# Designing a nanobody around a target's arginine

An arginine near the end of the target chain draws hydrogen bonds from the backbone of a nanobody's CDR3 loop. It sits in a largely helical site, beside a cluster of aromatic side chains. The target is a peptidoglycan-binding domain-containing protein from an unclassified Streptomyces, possibly just one domain of it. All structures and effects on binding here are a model's predictions, presumably reasonable but never measured.

Target: MTVIPSTSGVSAAGIEAQCSLVRASRDLGHAGMNPGTVDGIFGRNSQNAMREFQRWVNRTFGAGSVAEDGLPGPESWPYLRRFF

Starting nanobody: QVQLQESGGGLVQAGGSLRLSCAASGNSFRKLLMGWYRQAPGKERELVASIFNDGRANYADSVKGRFTISRDNAKNTVYLQMNSLKPEDTAVYYCAALDFAGGRGSFREPSAYDYWGQGTQVTVSS

In silico complex, binder last:
Amino acid sequence: MTVIPSTSGVSAAGIEAQCSLVRASRDLGHAGMNPGTVDGIFGRNSQNAMREFQRWVNRTFGAGSVAEDGLPGPESWPYLRRFF
Amino acid sequence: QVQLQESGGGLVQAGGSLRLSCAASGNSFRKLLMGWYRQAPGKERELVASIFNDGRANYADSVKGRFTISRDNAKNTVYLQMNSLKPEDTAVYYCAALDFAGGRGSFREPSAYDYWGQGTQVTVSS
Repeated sequence: MTVIPSTSGVSAAGIEAQCSLVRASRDLGHAGMNPGTVDGIFGRNSQNAMREFQRWVNRTFGAGSVAEDGLPGPESWPYLRRFF
Repeated sequence: QVQLQESGGGLVQAGGSLRLSCAASGNSFRKLLMGWYRQAPGKERELVASIFNDGRANYADSVKGRFTISRDNAKNTVYLQMNSLKPEDTAVYYCAALDFAGGRGSFREPSAYDYWGQGTQVTVSS
């Protein structure tokens, strides 16, 4: 997946990103990465969770590895895909 | 390029302990997710444990509470401490590494791992 999810409607990218964030929250022990309900709508809770994930990426693999914008784009998807 | 070398396998009685080591070559160790897989005869290769570069570990249910994965980033080495061994733990154990940024697929799938050791045999006798 390389598509940025819709922030207002249900999308396959939204579901995929939310599922990956739930798994990352568990696997990394970071509750802030849990977006809550997996409903495919990449709203505020999902974006906050994604931003926590992006911060973890930058801490772990080097500052500037991904933008910390709360949206899974081409930079972030490779890291997020590891948690499918 | 990463090369992995396992050591520490052998024959042990049920209830015993072994400590496996895996030395990794290269300066990129801190960016690698490290894992231990095992394969028993006639079975598929399965994840035993994985460890992120920050020390967070994940375990297969069958080994939780008995096995501990750890890493020493200064020595480019990952370890698997195996306690309370059972005959069912008999397998070839493989060290594996995943360049987290580079590939595709879940870290729980063996196909996602780019680098593999040659394996070390662990045999647990009853």

Residues are numbered sequentially along each chain, without an antibody numbering scheme. The arginine is the target's Arg82, and its aromatic neighbours are Trp56, Phe61, Tyr79 and Phe83. At the start, the binder's Phe100 touches all of these, while its Phe52 lies against the target's Leu28, Trp56 and Phe83.

Every substitution is in the binder. Each candidate is compared with the parent sequence, meaning the best design so far.

## L32Y/N53Y/R108Y

What happens when tyrosine enters all three CDRs at once?

Result: The combination is expected to help, and it becomes the parent sequence.

In CDR3, Arg108 gives up a salt bridge with the target's Asp27, but Tyr108 hydrogen-bonds to that residue and rests against it. In CDR2, Tyr53 only grazes the target's Thr60, losing the backbone hydrogen bond that Asn53 makes. Position 32 in CDR1 has no steady contact either way.

Elsewhere, the binder's Arg30 gains a hydrogen bond to the backbone of the target's Arg59, and both Arg30 and Phe52 reach the target's Phe61. Phe52 leaves the target's Phe83, and Phe100 leaves its Trp56. No single tyrosine can take the credit.

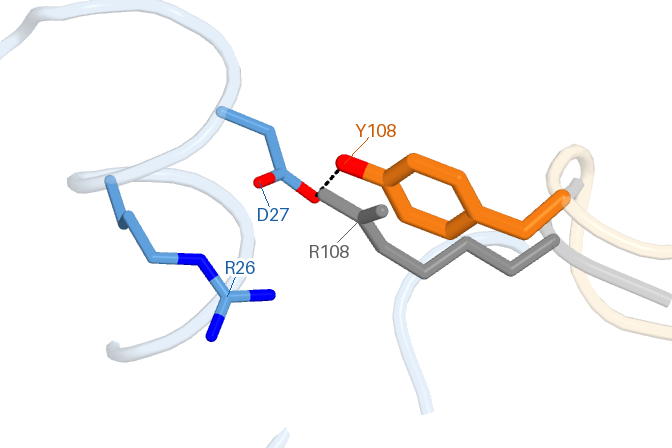
R108Y beside the target's Arg26 and Asp27, with the old side chain gray, the new one orange and target residues blue. Only one of the repeated predictions is pictured each time, with dashes for its possible hydrogen bonds; the description keeps to bonds found in a majority of the models.

## G103L

Is a leucine useful at CDR3 position 103, next to the target's Arg81 and Arg82?

Result: Leucine is predicted to be deleterious, so Gly103 stays.

Like glycine, it only brushes those arginines. Meanwhile, the binder's Phe107 and Tyr108 lose their packing against the target's Asp27, and its Asp54 loses a hydrogen bond to the target's Thr60. Glycine permits backbone angles that other residues resist, so the loop's shape may be at issue.

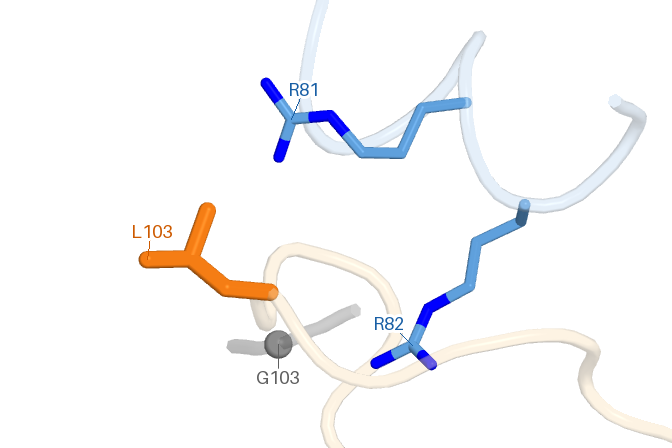
G103L with the target's Arg81 and Arg82.

## F52W/G105W

How does the interface respond to a tryptophan in each of CDR2 and CDR3?

Result: The pair is expected to hurt severely and is dropped.

In the parent sequence, Phe52 nestles against the target's Leu28, Trp56, Thr60 and Phe61, and the backbone of Gly105 hydrogen-bonds to its Arg82. The candidate has no reliably predicted placement. Crowding is plausible at either position, but we cannot say which.

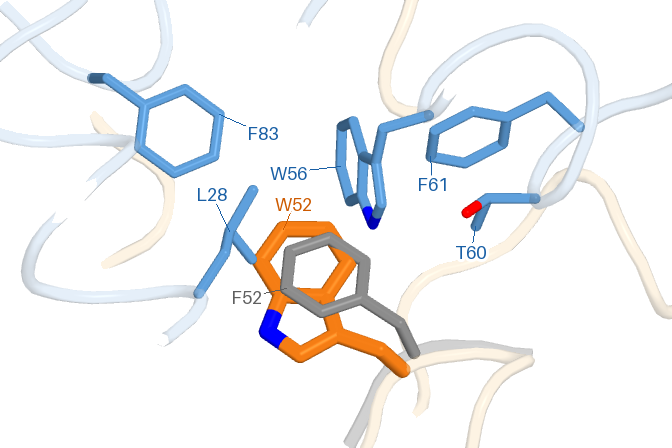
F52W with the target's Leu28, Trp56, Thr60, Phe61 and Phe83.

## F107W

What does a larger ring do at CDR3 position 107?

Result: Tryptophan is predicted to be beneficial and is carried forward.

Phe107 contacts the target's Asp27, Arg82 and Phe83, and bonds backbone to backbone with Arg82. Trp107 keeps all this and adds a hydrogen bond to Asp27. Its ring NH probably suits a spot where an acid borders a hydrophobic surface.

The binder's Phe100 also regains the target's Trp56, while Gly102 and Ser106 hydrogen-bond to the target's Arg82 and Phe84 backbone, respectively. Hydrogen bonds from the binder's Asp54 and Tyr108 disappear.

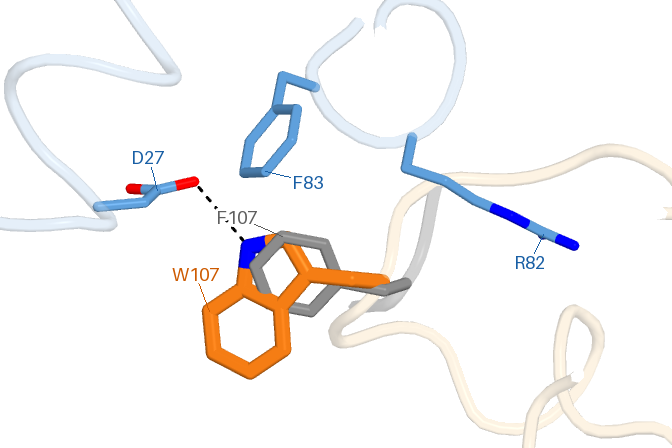
F107W with the target's Asp27, Arg82 and Phe83.

## R56F

What follows when the binder's Arg56, in CDR2, trades its charge for a ring?

Result: This is expected to help, and Phe56 joins the parent sequence.

Arginine lies along the target's Leu28 and hydrogen-bonds to its backbone. Phenylalanine keeps only the nonpolar contact, and the binder's Gly102 loses its bond to the target's Arg82. A hydrophobic ring is probably the better partner for leucine, even at the price of hydrogen bonds.

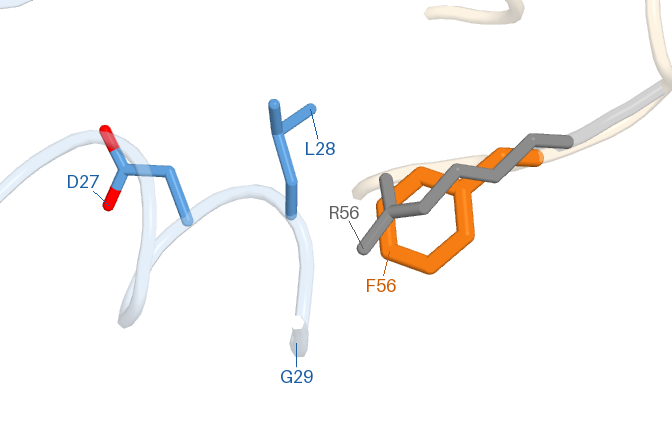
R56F with the target's Asp27, Leu28 and Gly29.

## F100L/A101G/G105S

How do three chemically modest substitutions in CDR3 fare together?

Result: They are predicted to be strongly deleterious, and none is kept.

In the parent sequence, Phe100 fills the target's aromatic cluster, Ala101 touches its Tyr79, and Gly105 bonds to its Arg82. The candidate cannot be placed with confidence. Lost packing or altered loop flexibility could be responsible, and this candidate alone cannot separate them.

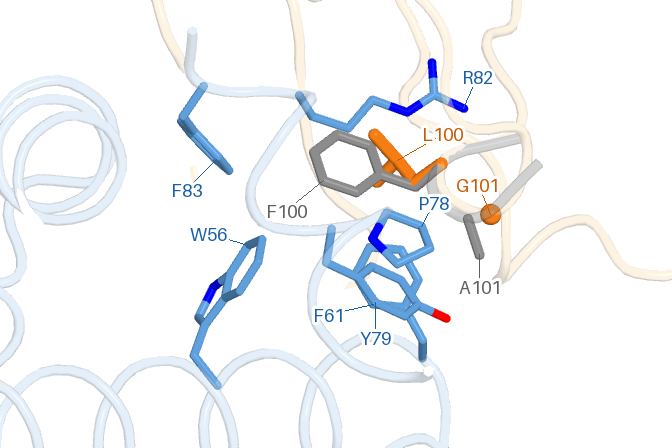
F100L/A101G with the target's Trp56, Phe61, Pro78, Tyr79, Arg82 and Phe83.

## L98E

What if CDR3 position 98 offers the target's Arg82 an opposite charge?

Result: Glutamate is expected to hurt, so Leu98 remains.

Leucine rests against Arg82, and glutamate does form a salt bridge with it. However, the binder's Asp99 and Arg104 lose their backbone hydrogen bonds to that arginine, and Phe100 loses the target's Trp56. A new contact from the binder's Arg30 to the target's Thr60 does not compensate. The salt bridge seems to disturb a more valuable backbone arrangement.

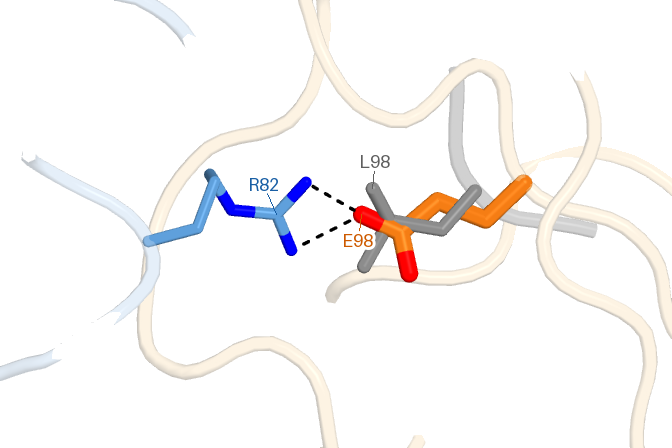
L98E with the target's Arg82.

## G103I

How does the branched side chain of isoleucine fare at position 103?

Result: It is predicted to be deleterious, and the parent sequence stands.

Contact with the target's Arg81 and Arg82 remains marginal and nothing else changes, so the contacts do not explain the outcome. Together with leucine, it suggests that this stretch of loop prefers glycine's freedom to hydrophobic bulk.

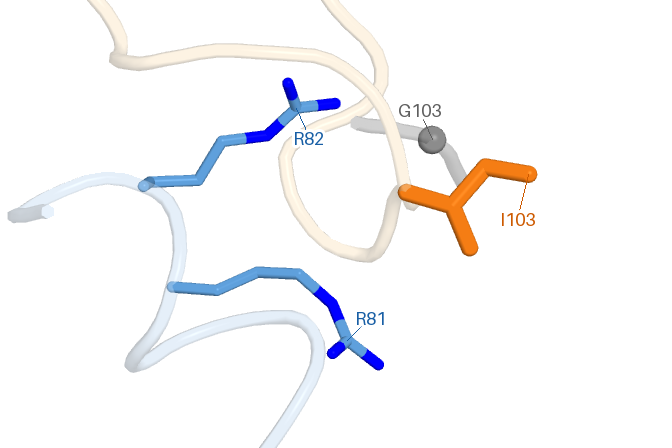
G103I with the target's Arg81 and Arg82.

## F100L

What does leucine do at position 100 on its own?

Result: Alone, it is expected to hurt badly, and Phe100 is retained.

Phenylalanine touches the target's Trp56, Phe61, Tyr79, Arg82 and Phe83. With leucine, no trustworthy binding arrangement emerges. A broad, flat ring probably fills this pocket in a way that a smaller, branched side chain cannot. F100L could thus account for the earlier triple substitution's outcome, leaving A101G and G105S unjudged.

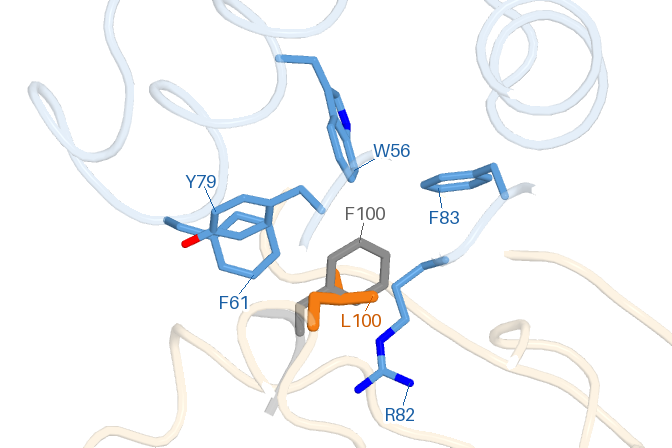
F100L with the target's Trp56, Phe61, Tyr79, Arg82 and Phe83.

## L98F/D99S

What comes of a ring at position 98 and a small polar residue at 99?

Result: The prediction is strongly deleterious, and both are discarded.

Both original residues engage the target's Arg82, Leu98 by packing and Asp99 through its backbone. The candidate's position on the target is uncertain. The loop's fit around the arginine may be upset, though neither substitution is isolated.

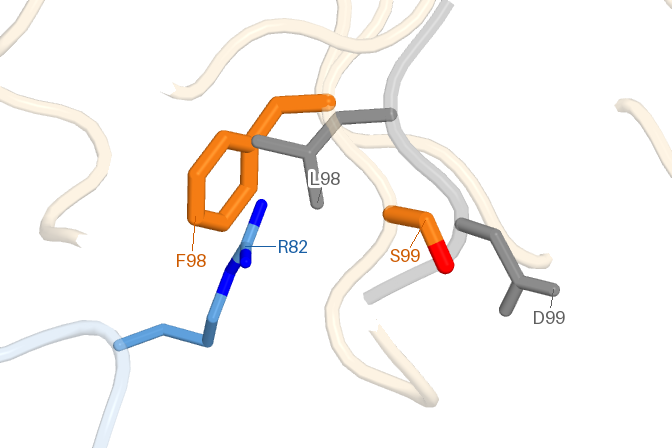
L98F/D99S with the target's Arg82.

## F52V

What happens when CDR2 position 52 shrinks to valine?

Result: This is expected to hurt greatly, so Phe52 stays.

Valine keeps the target's Thr60 but no longer reaches Leu28, Trp56 or Phe61. Small gains, from the binder's Tyr53 to Thr60 and from its Gly102 to the target's Arg82, do not make up for that. Spanning this patch seems to require a ring's reach.

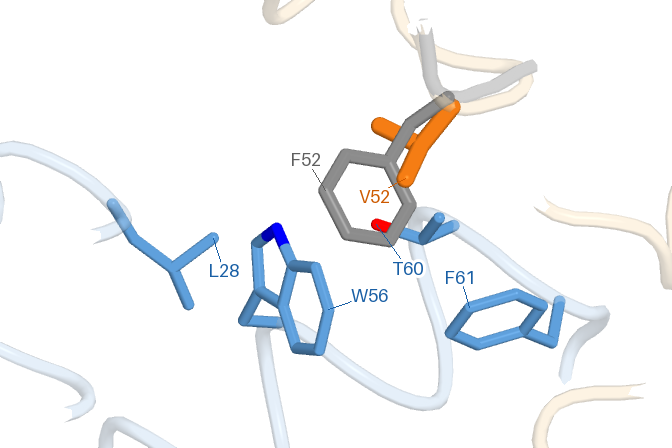
F52V with the target's Leu28, Trp56, Thr60 and Phe61.

## F56S/D99Y/G103A

How does serine in CDR2 combine with tyrosine and alanine in CDR3?

Result: The set is predicted to be highly deleterious and is not adopted.

The binder's Ser56 loses the contact that Phe56 makes with the target's Leu28. Tyr99 preserves the backbone bond to the target's Arg82, and Ala103 stays as peripheral as glycine. The binder's Lys31 gains hydrogen bonds to the target's Ser65 and Phe61 backbone. Uncovering Leu28 and replacing Gly103 are both plausible costs, but their shares are unknown.

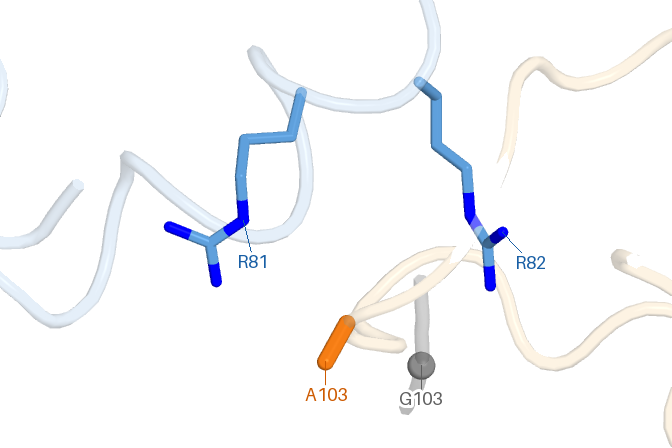
G103A with the target's Arg81 and Arg82.

## F52Y/D99F

What about a hydroxyl on the ring at position 52, with phenylalanine at 99?

Result: This pair is expected to help and becomes the parent sequence.

Tyr52 keeps the contacts with the target's Leu28, Trp56, Thr60 and Phe61, and Phe99 keeps the backbone bond to its Arg82. The gain appears in CDR1, where Lys31 now leans against the target's Phe61 and hydrogen-bonds to its backbone. That bond also appears in the candidate with Tyr99, hinting that a ring at 99 influences CDR1. Still, neither substitution can be credited alone.

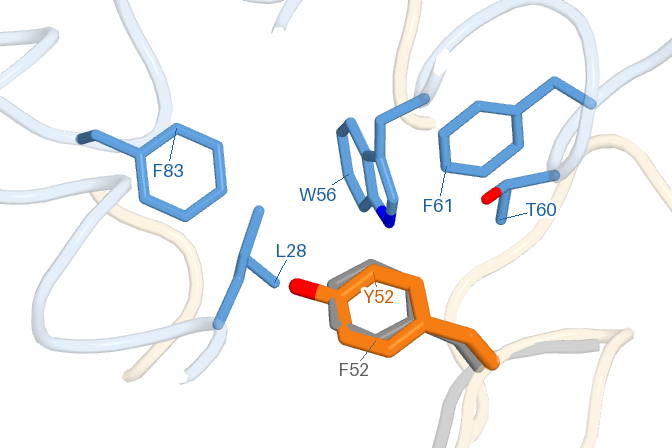
F52Y with the target's Leu28, Trp56, Thr60, Phe61 and Phe83.

## R30F

What does exchanging arginine for phenylalanine do at CDR1 position 30?

Result: It is predicted to be severely deleterious, and Arg30 is kept.

Arginine hydrogen-bonds to the backbone of the target's Arg59 and Thr60 and lies against Phe61. These residues end a helix, where free carbonyls welcome a positively charged donor. Phenylalanine's side chain cannot donate such bonds, which may be why the model finds no convincing complex.

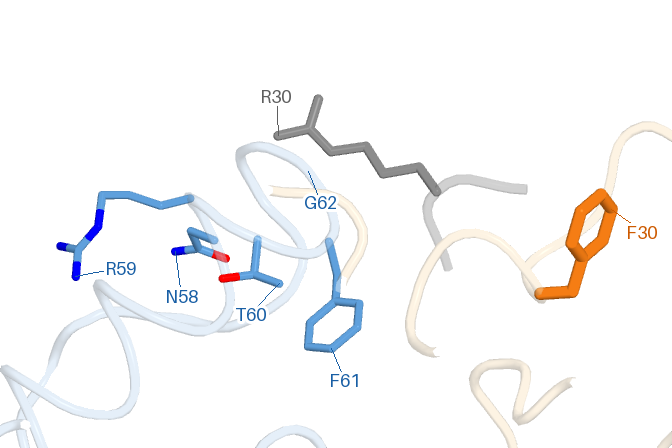
R30F laid onto the parent sequence's pose, with the target's Asn58, Arg59, Thr60, Phe61 and Gly62.

## R30Y/L98W/A101L

How does tyrosine at position 30 work alongside two larger CDR3 residues?

Result: Together they are expected to hurt severely, leaving the parent sequence unchanged.

The substitutions disturb residues that meet the target's helix end, Arg82 and Tyr79, respectively, and the predicted docking becomes unreliable. Tyrosine can donate a hydrogen bond but lacks arginine's charge, while Trp98 and Leu101 may crowd their neighbours. Any of them could contribute.

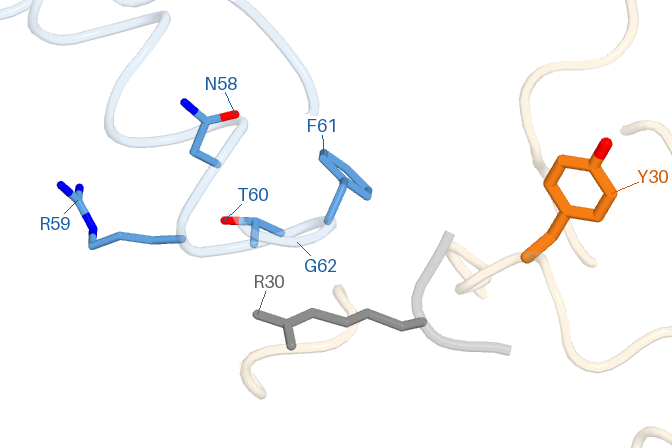
R30Y laid onto the parent sequence's pose, with the target's Asn58, Arg59, Thr60, Phe61 and Gly62.

## Y53S/A101K/G102D

What is the effect of a serine in CDR2 and adjacent opposite charges in CDR3?

Result: A strongly deleterious effect is predicted, and the candidate is set aside.

Tyr53 and Gly102 only skim the target's Thr60 and Arg82, respectively, while Ala101 touches its Tyr79. The candidate has no dependable placement, so its contacts offer no explanation. Charges just after Phe100 might unsettle the loop.

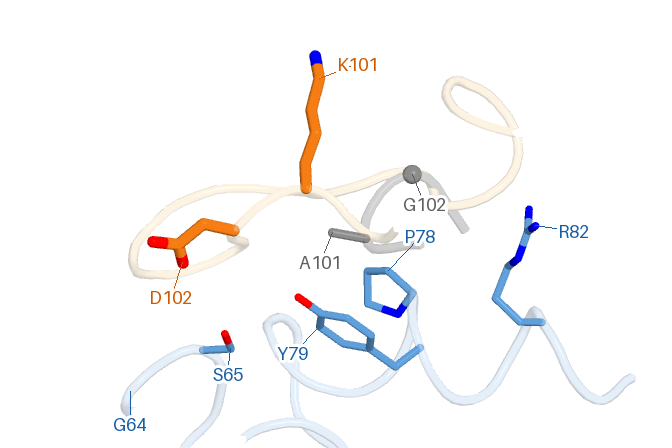
A101K/G102D with the target's Gly64, Ser65, Pro78, Tyr79 and Arg82.

## R30L/G103P

What do leucine at position 30 and proline at 103 bring?

Result: They are expected to hurt badly, and neither is carried forward.

In this parent sequence, the backbone of Gly103 hydrogen-bonds to the target's Arg81. Proline would restrict that backbone, and leucine lacks Arg30's donors for the helix end. Either could explain why the model cannot settle on a complex.

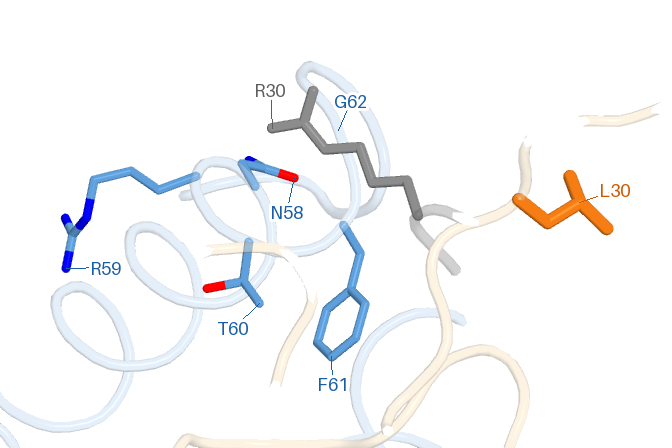
R30L laid onto the parent sequence's pose, with the target's Asn58, Arg59, Thr60, Phe61 and Gly62.

## What this target wants from a binder

The best design carries L32Y/F52Y/N53Y/R56F/D99F/F107W/R108Y. It is predicted to be far better than the start, with a confidently modelled interface.

Final nanobody: QVQLQESGGGLVQAGGSLRLSCAASGNSFRKYLMGWYRQAPGKERELVASIYYDGFANYADSVKGRFTISRDNAKNTVYLQMNSLKPEDTAVYYCAALFFAGGRGSWYEPSAYDYWGQGTQVTVSS

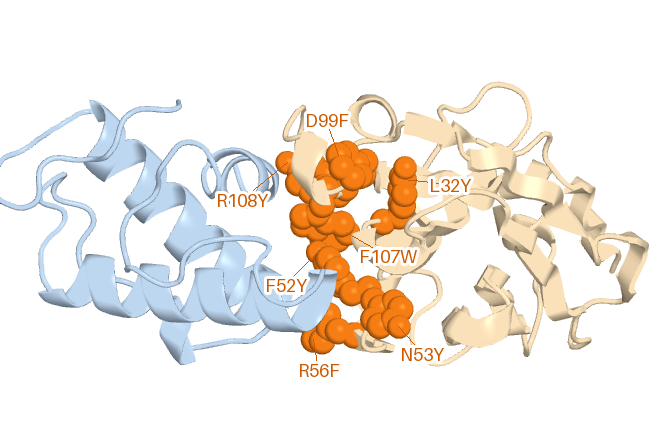
The whole final complex, with the target pale blue, the binder pale orange and side chains that differ from the start as orange spheres.

The predictions favor a CDR3 that holds the target's Arg82 through the backbone of positions 99, 100, 104, 105 and 107, with Leu98 alongside and glycine at 103. They favor phenylalanine at 100 for the aromatic cluster, and tryptophan at 107 to touch the target's Phe83 while bonding to its Asp27.

In CDR2, they favor a phenylalanine-sized ring at 52, with tyrosine also fitting, and phenylalanine at 56 against the target's Leu28. In CDR1, they favor arginine at 30 for the exposed backbone at the helix end. The tyrosines at 32, 52, 53 and 108, and Phe99, are supported only in combination.

The predictions argue against shrinking the rings at 52 or 100, placing bulky hydrophobic residues at 103, replacing Arg30 with a nonpolar residue, or pursuing a salt bridge from position 98 at the expense of the backbone's hold on Arg82.